The target is a GNAT-family acetyltransferase from Flavobacteriaceae, or possibly one domain of it. The binder is an antibody Fv.

Target sequence: MTTTTINQFAIKGLGLRSMDKLIHFVKQLNPNKTEELLRNRLSQMLGFDNYQCFGFYKEDKLIGMIGCWTFIKIYSGKQLAIDNVIIDAHLQSKGYGTQLLNLIETWAKNNKYESIELDAYLANNRAHKFYFGRGHKILGFHMYKKLQ

Starting design: VH: DVQLQESGPSLVKPSQTLSLTCSVTGDSSFLLKLSWIRKFPGNRLEYMGYVGLGEDDYYNPSLKSRISITRDTSKNQYYLDLNSVTTEDTATYYCANGQLSYWGQGTLVTVSA VL: DIVLTQSPATLSVTPGNSVSLSCRASQSVSNYLHWYQQKSHESPRLLIKAASTRASGIPSRFSGSGSGTDFTLSINSVETEDFGMYFCQQQSGGISTFGGGTKLEIK

In silico complex, binder last:
């Protein structure tokens, strides 16, 4: 069982049968993409062996999600690569992101992950402040080139 | 490389529960999900379902009332239970990863009186 | 459920010739359509993923095309080891389904 609970907060693995719930969050992070496109992409991602979504719960209510890839990297070993972190946009509370990341880090340590990595967009200063405050360090730059 | 191997009885009587084990060996650190598929006489394939972490699972609606897929992380094993079998459940049963790129060898299960 | 219809059910070919196998979906599956080969007494083998991407180790004589509802597996210059069953499979959300298969046999 992969439920981790701290102070009435929990994470649980979610997959294809929870697609409607997951899309609710994914749309908030991707407002310029159609729901059809996002469903197709998330369905493909959930079909990979090394991709896992977790729902973030407060007292059994789903309030967010986090998407994660598992890699083995030469420089860092078993790595949890955080893809999406979303707390429901309609919720106004302090510390929900902190609680989610605390739960994920506990789960990752218990599952022998050696590192957690993520990318944050350059314009997202709130994310930068949040992750620096949690002890993350910059390892390099994510270089993007559109091919199509 | 990941190796998958099915095991269990080759003959089951009608109305009993069909129980199979998939043993996973090799480099399985990325295998978060496991699927069961069966092939009927006449070469028709049916996806039965998968089990993953937490509530990351899904069962074929045609089997939903009869099927259970579970895991034992300490043994790196996955289990298929199919209740109340009939002769129509005679098939070769396979386990596979979530992407269906690694398959076990399959095990033929005959349901017969 | 999304129904996948494969045609023809049986295809007879002389080695060296090329063939095309059809898979039609009852509703759009975008490009989340995969092709498998199964020879007698063997497990299925993934040939093509996401409509057109060859899986690792698959010879270049195999290719896939299509999107939405109409998909084709092409085998250029069929070899004797290619005879067997071919299945399409969709994984576009919900429960995965397989086509009924095409038997490729020697003419």
């Amino acid at each position: 069982m992969t439920t981790t609970t701290i102070n009435q907060f929990a994470i649980k693995g979610l997959g294809l049968r929870s697609m409607d719930k997951l899309i609710h969050f994914v749309k908030q992070l991707n407002p310029n993409k159609t729901e059809e496109l996002l469903r197709n992409r998330l369905s493909q991602m959930l079909g990979f062996d090394n991709y896992q979504c977790f729902g973030f719960y407060k007292e059994d209510k789903l309030i967010g999600m986090i998407g994660c890839w598992t890699f083995i990297k030469i420089y860092s070993g078993k790595q949890l690569a955080i893809d999406n972190v979303i707390i429901d946009a309609h919720l106004q509370s302090k510390g929900y992101g902190t609680q989610l990341l605390n739960l994920i880090e506990t789960w990752a340590k218990n599952n022998k992950y050696e590192s957690i990595e993520l990318d944050a967009y350059l314009a997202n200063n709130r994310a930068h402040k949040f992750y620096f405050g949690r002890g993350h360090k910059i390892l390099g730059f994510h270089m993007y080139k559109k091919l199509q | 490389d990941v190796q998958l191997q099915e095991s269990g009885p080759s003959l089951v009587k009608p109305s009993q529960t069909l129980s199979l084990t998939c043993s996973v060996t090799g480099d399985s650190s990325f295998l978060l999900k496991l699927s069961w598929i069966r092939k009927f006489p006449g070469n028709r394939l049916e996806y039965m379902g998968y089990v993953g972490l937490g509530e990351d699972d899904y069962y074929n609606p045609s089997l939903k009332s009869r099927i259970s897929i579970t895991r034992d992380t300490s043994k790196n094993q996955y289990y298929l239970d199919l209740n109340s079998v009939t002769t129509e459940d005679t098939a070769t049963y396979y386990c596979a990863n979530g992407q269906l790129s690694y398959w076990g060898q399959g095990t033929l299960v005959t349901v017969s009186a | 459920d999304i129904v996948l219809t494969q045609s023809p059910a049986t295809l007879s070919v002389t080695p060296g010739n090329s063939v095309s196998l059809s898979c039609r979906a009852s509703q759009s599956v975008s490009n989340y359509l995969h092709w498998y080969q199964q020879k007698s007494h063997e497990s299925p083998r993934l040939l093509i993923k996401a409509a057109s991407t060859r899986a690792s180790g698959i010879p270049s004589r195999f290719s896939g095309s299509g999107s939405g509802t109409d998909f084709t597996l092409s085998i250029n210059s069929v070899e004797t080891e290619d005879f067997g069953m071919y299945f399409c499979q969709q994984q576009s959300g919900g429960i995965s389904t397989f086509g009924g298969g095409t038997k490729l046999e020697i003419k």

The site takes in target K12 to R17, a stretch of helix, loop and strand from N40 to F54, and a strand at T70 to I72. Binder residues are marked heavy or light, and all others are the target's. Numbering is sequential along each chain, not by an antibody scheme. All structures and outcomes here are computed predictions, not measurements. Each trial alters the incumbent, the best design so far.

## Trial 1: heavy Q99→E

Heavy Q99, in CDR-H3, rests against target F48 and D49 and hydrogen-bonds to the D49 backbone. Glutamate is modeled here, and it appears to impair binding severely. No reliable pose emerges, so the starting design stays. Glutamate probably suffers from lacking the amide's hydrogen-bond donor and from putting a negative charge beside D49.

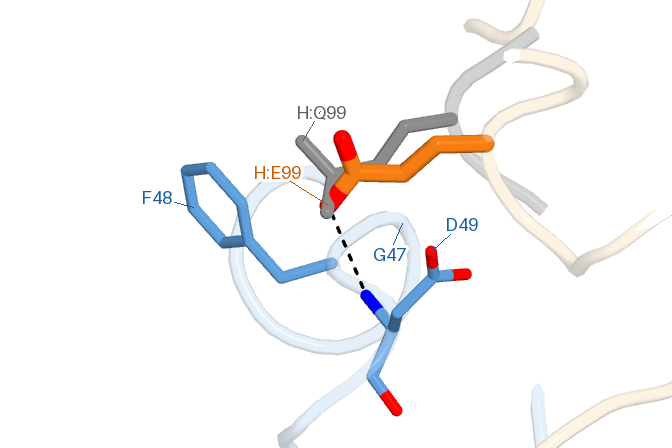
Heavy Q99→E, with the old side chain gray, the new one orange, and target G47, F48 and D49 blue. Each close-up shows one of several predicted models, with close polar atoms joined by dashes; the text goes by what most predictions agree on, which may be fewer bonds.

## Trial 2: heavy D57→F and light Y32→R

Heavy D57, in CDR-H2, forms a salt bridge with target R17, while light Y32, in CDR-L1, leans on Q44. Predicted binding after both substitutions: improved. This becomes the incumbent.

Heavy F57 lies against R17 and hydrogen-bonds to it through its own backbone, while heavy E55 takes over the salt bridge and touches L14. Light R32 hydrogen-bonds to N40 and S43, polar helix residues that suit a long donor. Either substitution could account for the gain.

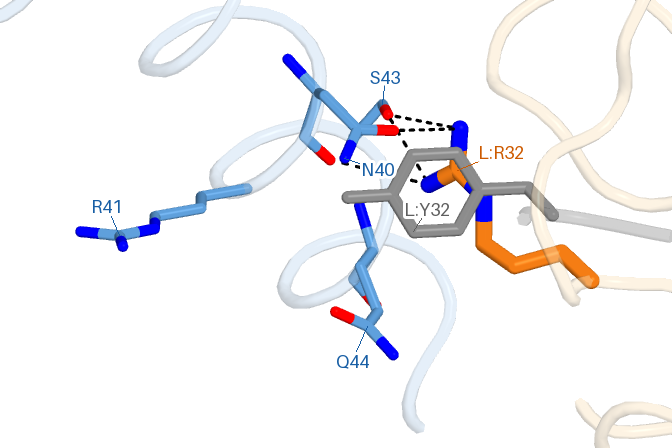
Light Y32→R with target N40, R41, S43 and Q44.

## Trial 3: heavy E55→S and light R32→Y

Heavy E55, in CDR-H2, pairs backbones with target G13 besides contacting L14 and R17. Light R32 bonds to N40 and S43. A quick computed pass suggests the pair hurts binding badly, and it is dropped.

Heavy S55 keeps the G13 pairing and hydrogen-bonds to K12 and, through its backbone, R17. Light Y32 returns to Q44. Losing the salt bridge, the arginine's hydrogen bonds, or both is the likely cost.

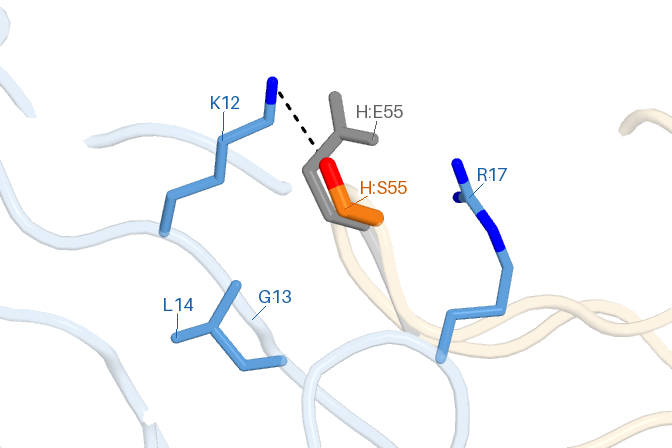
Heavy E55→S with target K12, G13, L14 and R17.

## Trial 4: heavy G54→W and light G94→D

Heavy G54, in CDR-H2, grazes target T2 and G13, while light G94, in CDR-L3, has no lasting contact. Modeled together, the substitutions appear to impair binding, and neither is kept.

Heavy W54 spreads over target K12, G13, F54 and W107, and heavy D56 gains a hydrogen bond to Q52. Light D94 finds no steady partner. The added contacts do not explain the decline, and either substitution could be responsible.

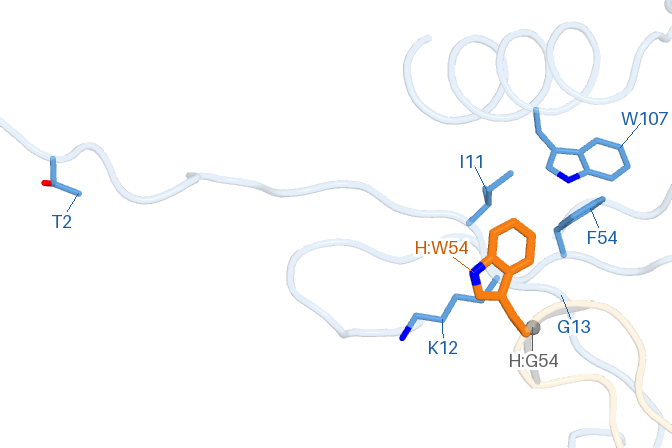
Heavy G54→W with target T2, K12, G13, F54 and W107.

## Trial 5: heavy Y58→L

Heavy Y58, in CDR-H2, sits against target R17. Predicted binding with leucine: improved, giving a new incumbent. Heavy L58 touches both L16 and R17, and heavy E55 settles against K12. A compact aliphatic side chain may fit beside target L16 better than the bulkier phenol.

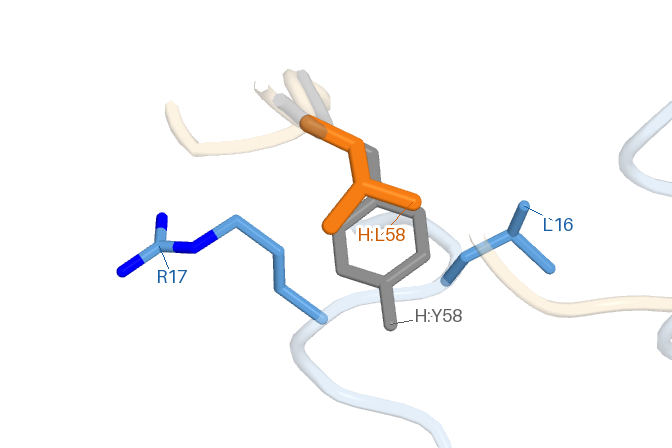
Heavy Y58→L with target L16 and R17.

## Trial 6: heavy G54→D

Heavy G54 now brushes target T2, K12 and G13. Aspartate seems binding-neutral in the prediction, so glycine stays.

Heavy D54 packs against those residues and T3, hydrogen-bonding to T3 and G13. Heavy L32 gains contact with D49, while heavy E55 loses its packing with K12. The new bonds may only repay the cost of stripping water from a carboxylate.

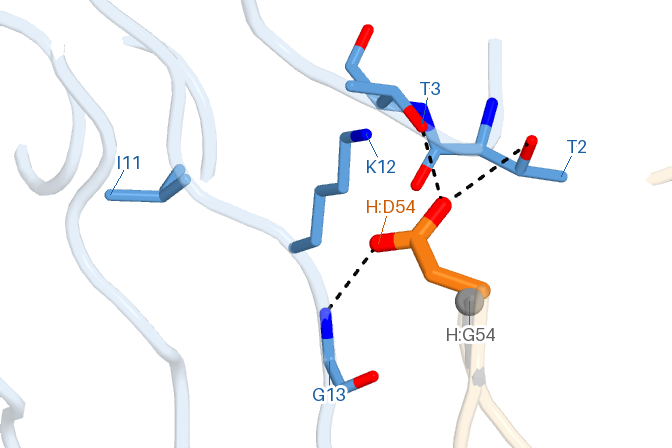
Heavy G54→D with target T2, T3, K12 and G13.

## Trial 7: heavy K33→Y

Heavy K33, in CDR-H1, hydrogen-bonds to the backbone of target L46, F48 and Y51. The modeled tyrosine appears to impair binding severely and is discarded. The Fv can no longer be placed with confidence. Lysine's ammonium group can serve several carbonyls at once, an arrangement that a rigid ring with a lone hydroxyl probably cannot reproduce.

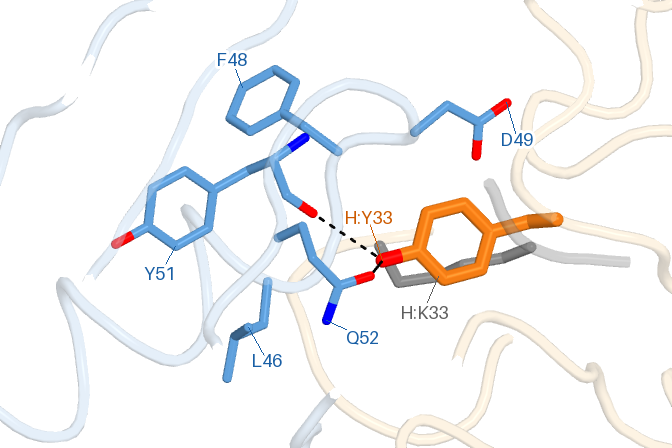
Heavy K33→Y with target L46, F48, D49, Y51 and Q52.

## Trial 8: heavy G98→N

Heavy G98, in CDR-H3, hydrogen-bonds through its backbone to target D49. Expected binding with asparagine: about unchanged, so the incumbent stands. Heavy N98 keeps that bond and adds one to the G47 backbone, while heavy E55 loses touch with L14. There seems to be room for a side chain, though a neutral amide brings no net benefit.

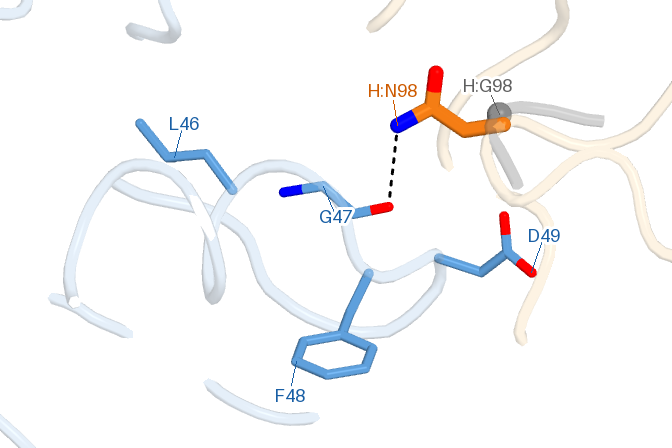
Heavy G98→N with target L46, G47, F48 and D49.

## Trial 9: light S92→L

Light S92, in CDR-L3, only skims target S43 in the incumbent. On a quick computed pass, leucine seems binding-neutral and is not adopted. Light L92 hydrogen-bonds to S43 through its backbone, which suggests that the side chain matters little.

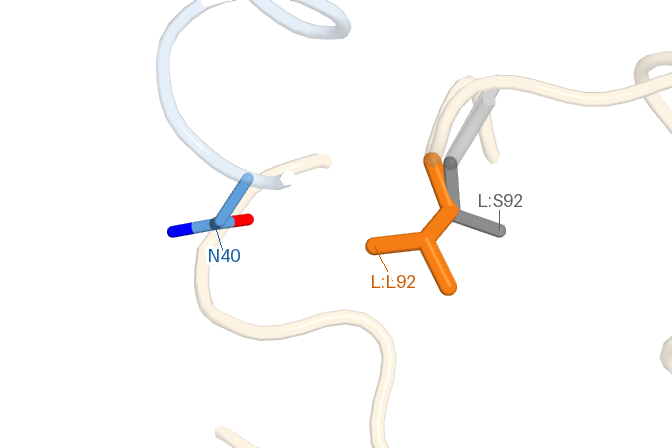
Light S92→L with target N40.

## Trial 10: heavy G54→Q and heavy E55→Y

Heavy G54 lightly touches target T2, K12 and G13. Heavy E55 meets K12 and L14, pairs with G13, and holds R17 by a salt bridge and a backbone hydrogen bond. The modeled pair appears to leave binding largely unaffected and is set aside.

Heavy Q54 bonds to the T2 and G13 backbones and rests on K12. Heavy Y55 keeps K12, G13 and L14 but releases R17, as does heavy L58, and heavy K33 loses its bond to Y51. Gains may offset losses, but the salt bridge seems dispensable in this combination.

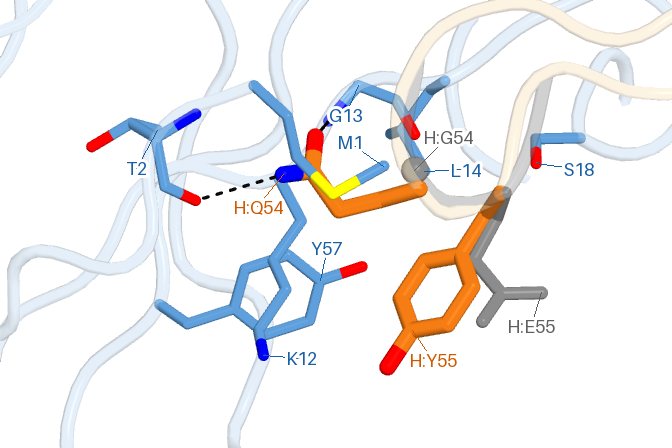
Heavy G54→Q and heavy E55→Y with target T2, K12, G13 and L14.

## Trial 11: heavy F30→W

Heavy F30, in CDR-H1, nestles against target N50, T70, F71 and I72. Predicted binding with tryptophan: about the same, so phenylalanine remains. Heavy W30 leaves that patch for D49, and heavy S29 meets K78. Either the new contacts compensate or the patch contributes little.

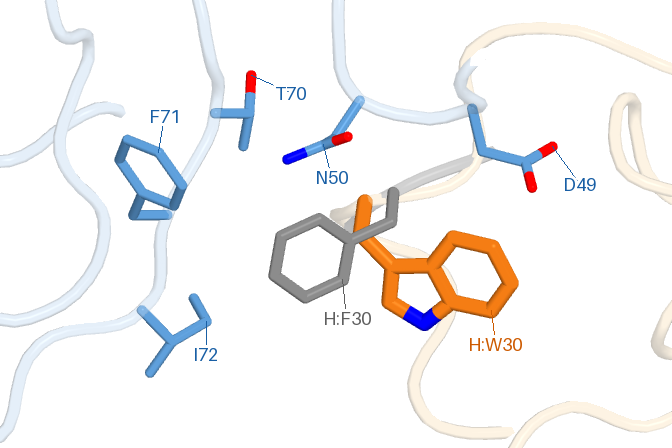
Heavy F30→W with target D49, N50, T70, F71 and I72.

## Trial 12: heavy L32→I

Heavy L32, in CDR-H1, lies against target N50. Isoleucine seems binding-neutral as computed and is not carried forward. Heavy I32 only grazes D49 and Q52, heavy K33 loses its Y51 bond, and heavy E55 comes away from K12. These particular contacts apparently carry little weight.

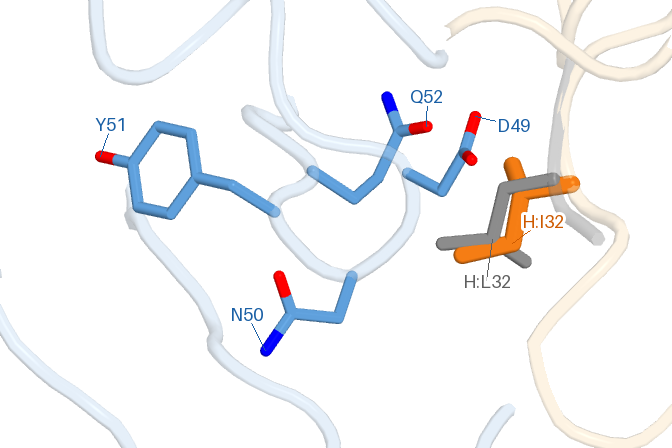
Heavy L32→I with target D49, N50, Y51 and Q52.

## Trial 13: heavy D56→S

Heavy D56, in CDR-H2, fits against target L14 and G15. Serine is modeled in its place and appears to impair binding, so aspartate stays. Heavy S56 reaches only L14. Reduced packing may be the cause, as may the loss of negative charge near a segment bearing K12 and R17.

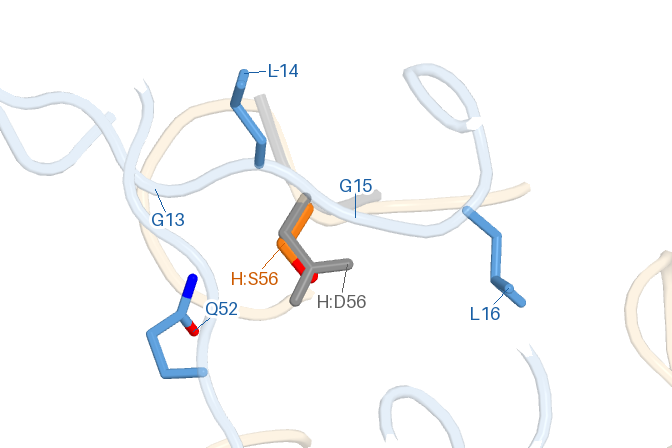
Heavy D56→S with target G13, L14, G15, L16 and Q52.

## Trial 14: heavy Y50→N

Heavy Y50, in CDR-H2, makes only glancing contact with target L16 in the incumbent. Predicted binding with asparagine: reduced, and tyrosine is retained. Heavy N50 has no persistent target contact. So small a contact change hardly explains the result, but the ring may support neighboring binder residues.

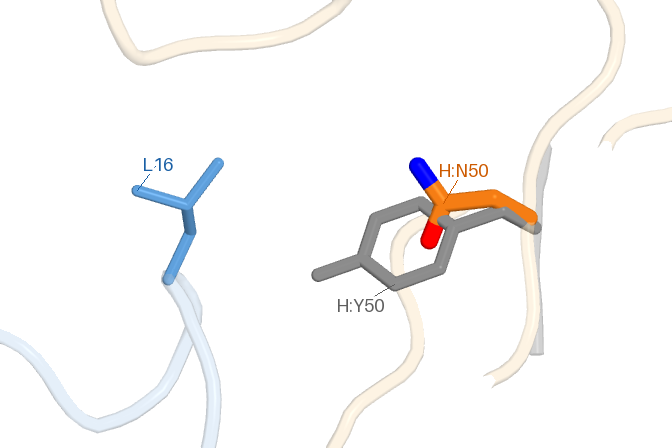
Heavy Y50→N with target L16.

## Trial 15: heavy G98→R

Heavy G98 offers just its backbone hydrogen bond to target D49. Arginine seems to help binding in the prediction and joins the incumbent.

Heavy R98 keeps the bond and lies along G47 and D49, and light Q91 gains a hydrogen bond to the G47 backbone. Heavy F30 loses contact with N50, and heavy E55 with L14. Since asparagine is neutral in effect here, the benefit may come from arginine's longer packing surface or its positive charge near D49, although no salt bridge is seen.

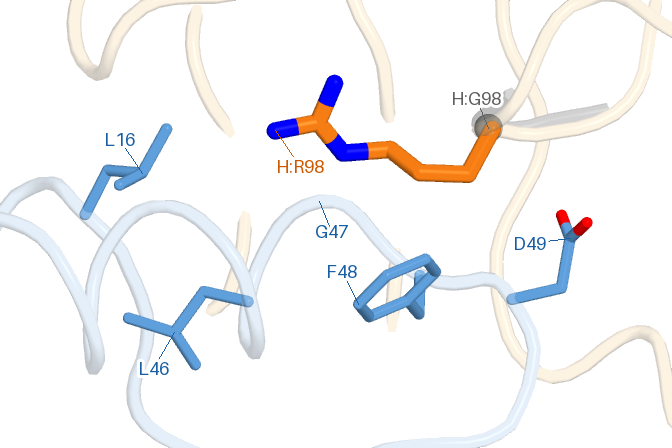
Heavy G98→R with target L16, L46, G47, F48 and D49.

## The best design and what the predictions favor

The best design carries heavy D57→F, heavy Y58→L, heavy G98→R and light Y32→R. It is predicted to bind far better than the start, with a confidently modeled interface.

Final design: VH: DVQLQESGPSLVKPSQTLSLTCSVTGDSSFLLKLSWIRKFPGNRLEYMGYVGLGEDFLYNPSLKSRISITRDTSKNQYYLDLNSVTTEDTATYYCANRQLSYWGQGTLVTVSA VL: DIVLTQSPATLSVTPGNSVSLSCRASQSVSNRLHWYQQKSHESPRLLIKAASTRASGIPSRFSGSGSGTDFTLSINSVETEDFGMYFCQQQSGGISTFGGGTKLEIK

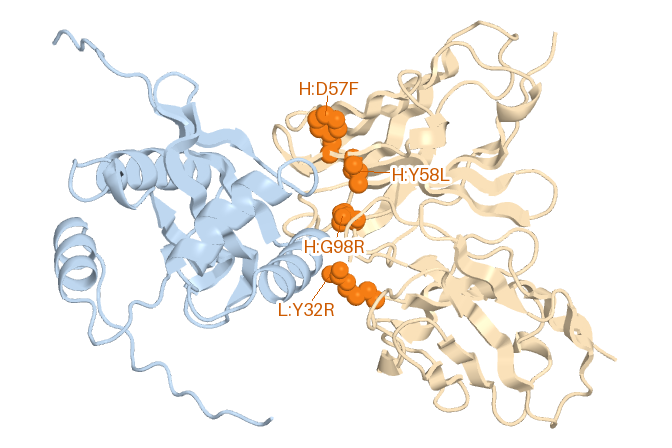
The final complex, with the target pale blue, the binder pale orange, and side chains that differ from the start as orange spheres.

Around target L46 to Y51, the predictions favor hydrogen-bond donors and positive charge: lysine at heavy 33 for the backbone carbonyls, with glutamine at heavy 99 and arginine at heavy 98 beside D49. Heavy N97 also bonds to D49 but is untested. At target N40 and S43 they appear to favor arginine at light 32, though no trial changes it alone.

Along target K12 to R17, they favor a CDR-H2 with aspartate at heavy 56 and leucine at heavy 58, backed by tyrosine at heavy 50. Heavy E55 pairs backbones with G13 and joins heavy F57 at R17, but neither side chain's contribution is isolated.

The substitutions most clearly to avoid are heavy K33→Y and heavy Q99→E, along with heavy E55→S combined with light R32→Y. Shrinking heavy Y50 or heavy D56 also lowers predicted binding, as does combining heavy G54→W with light G94→D. Heavy 30, heavy 32 and light 92 tolerate the replacements tried, and heavy 54 shows that extra contacts need not improve a design.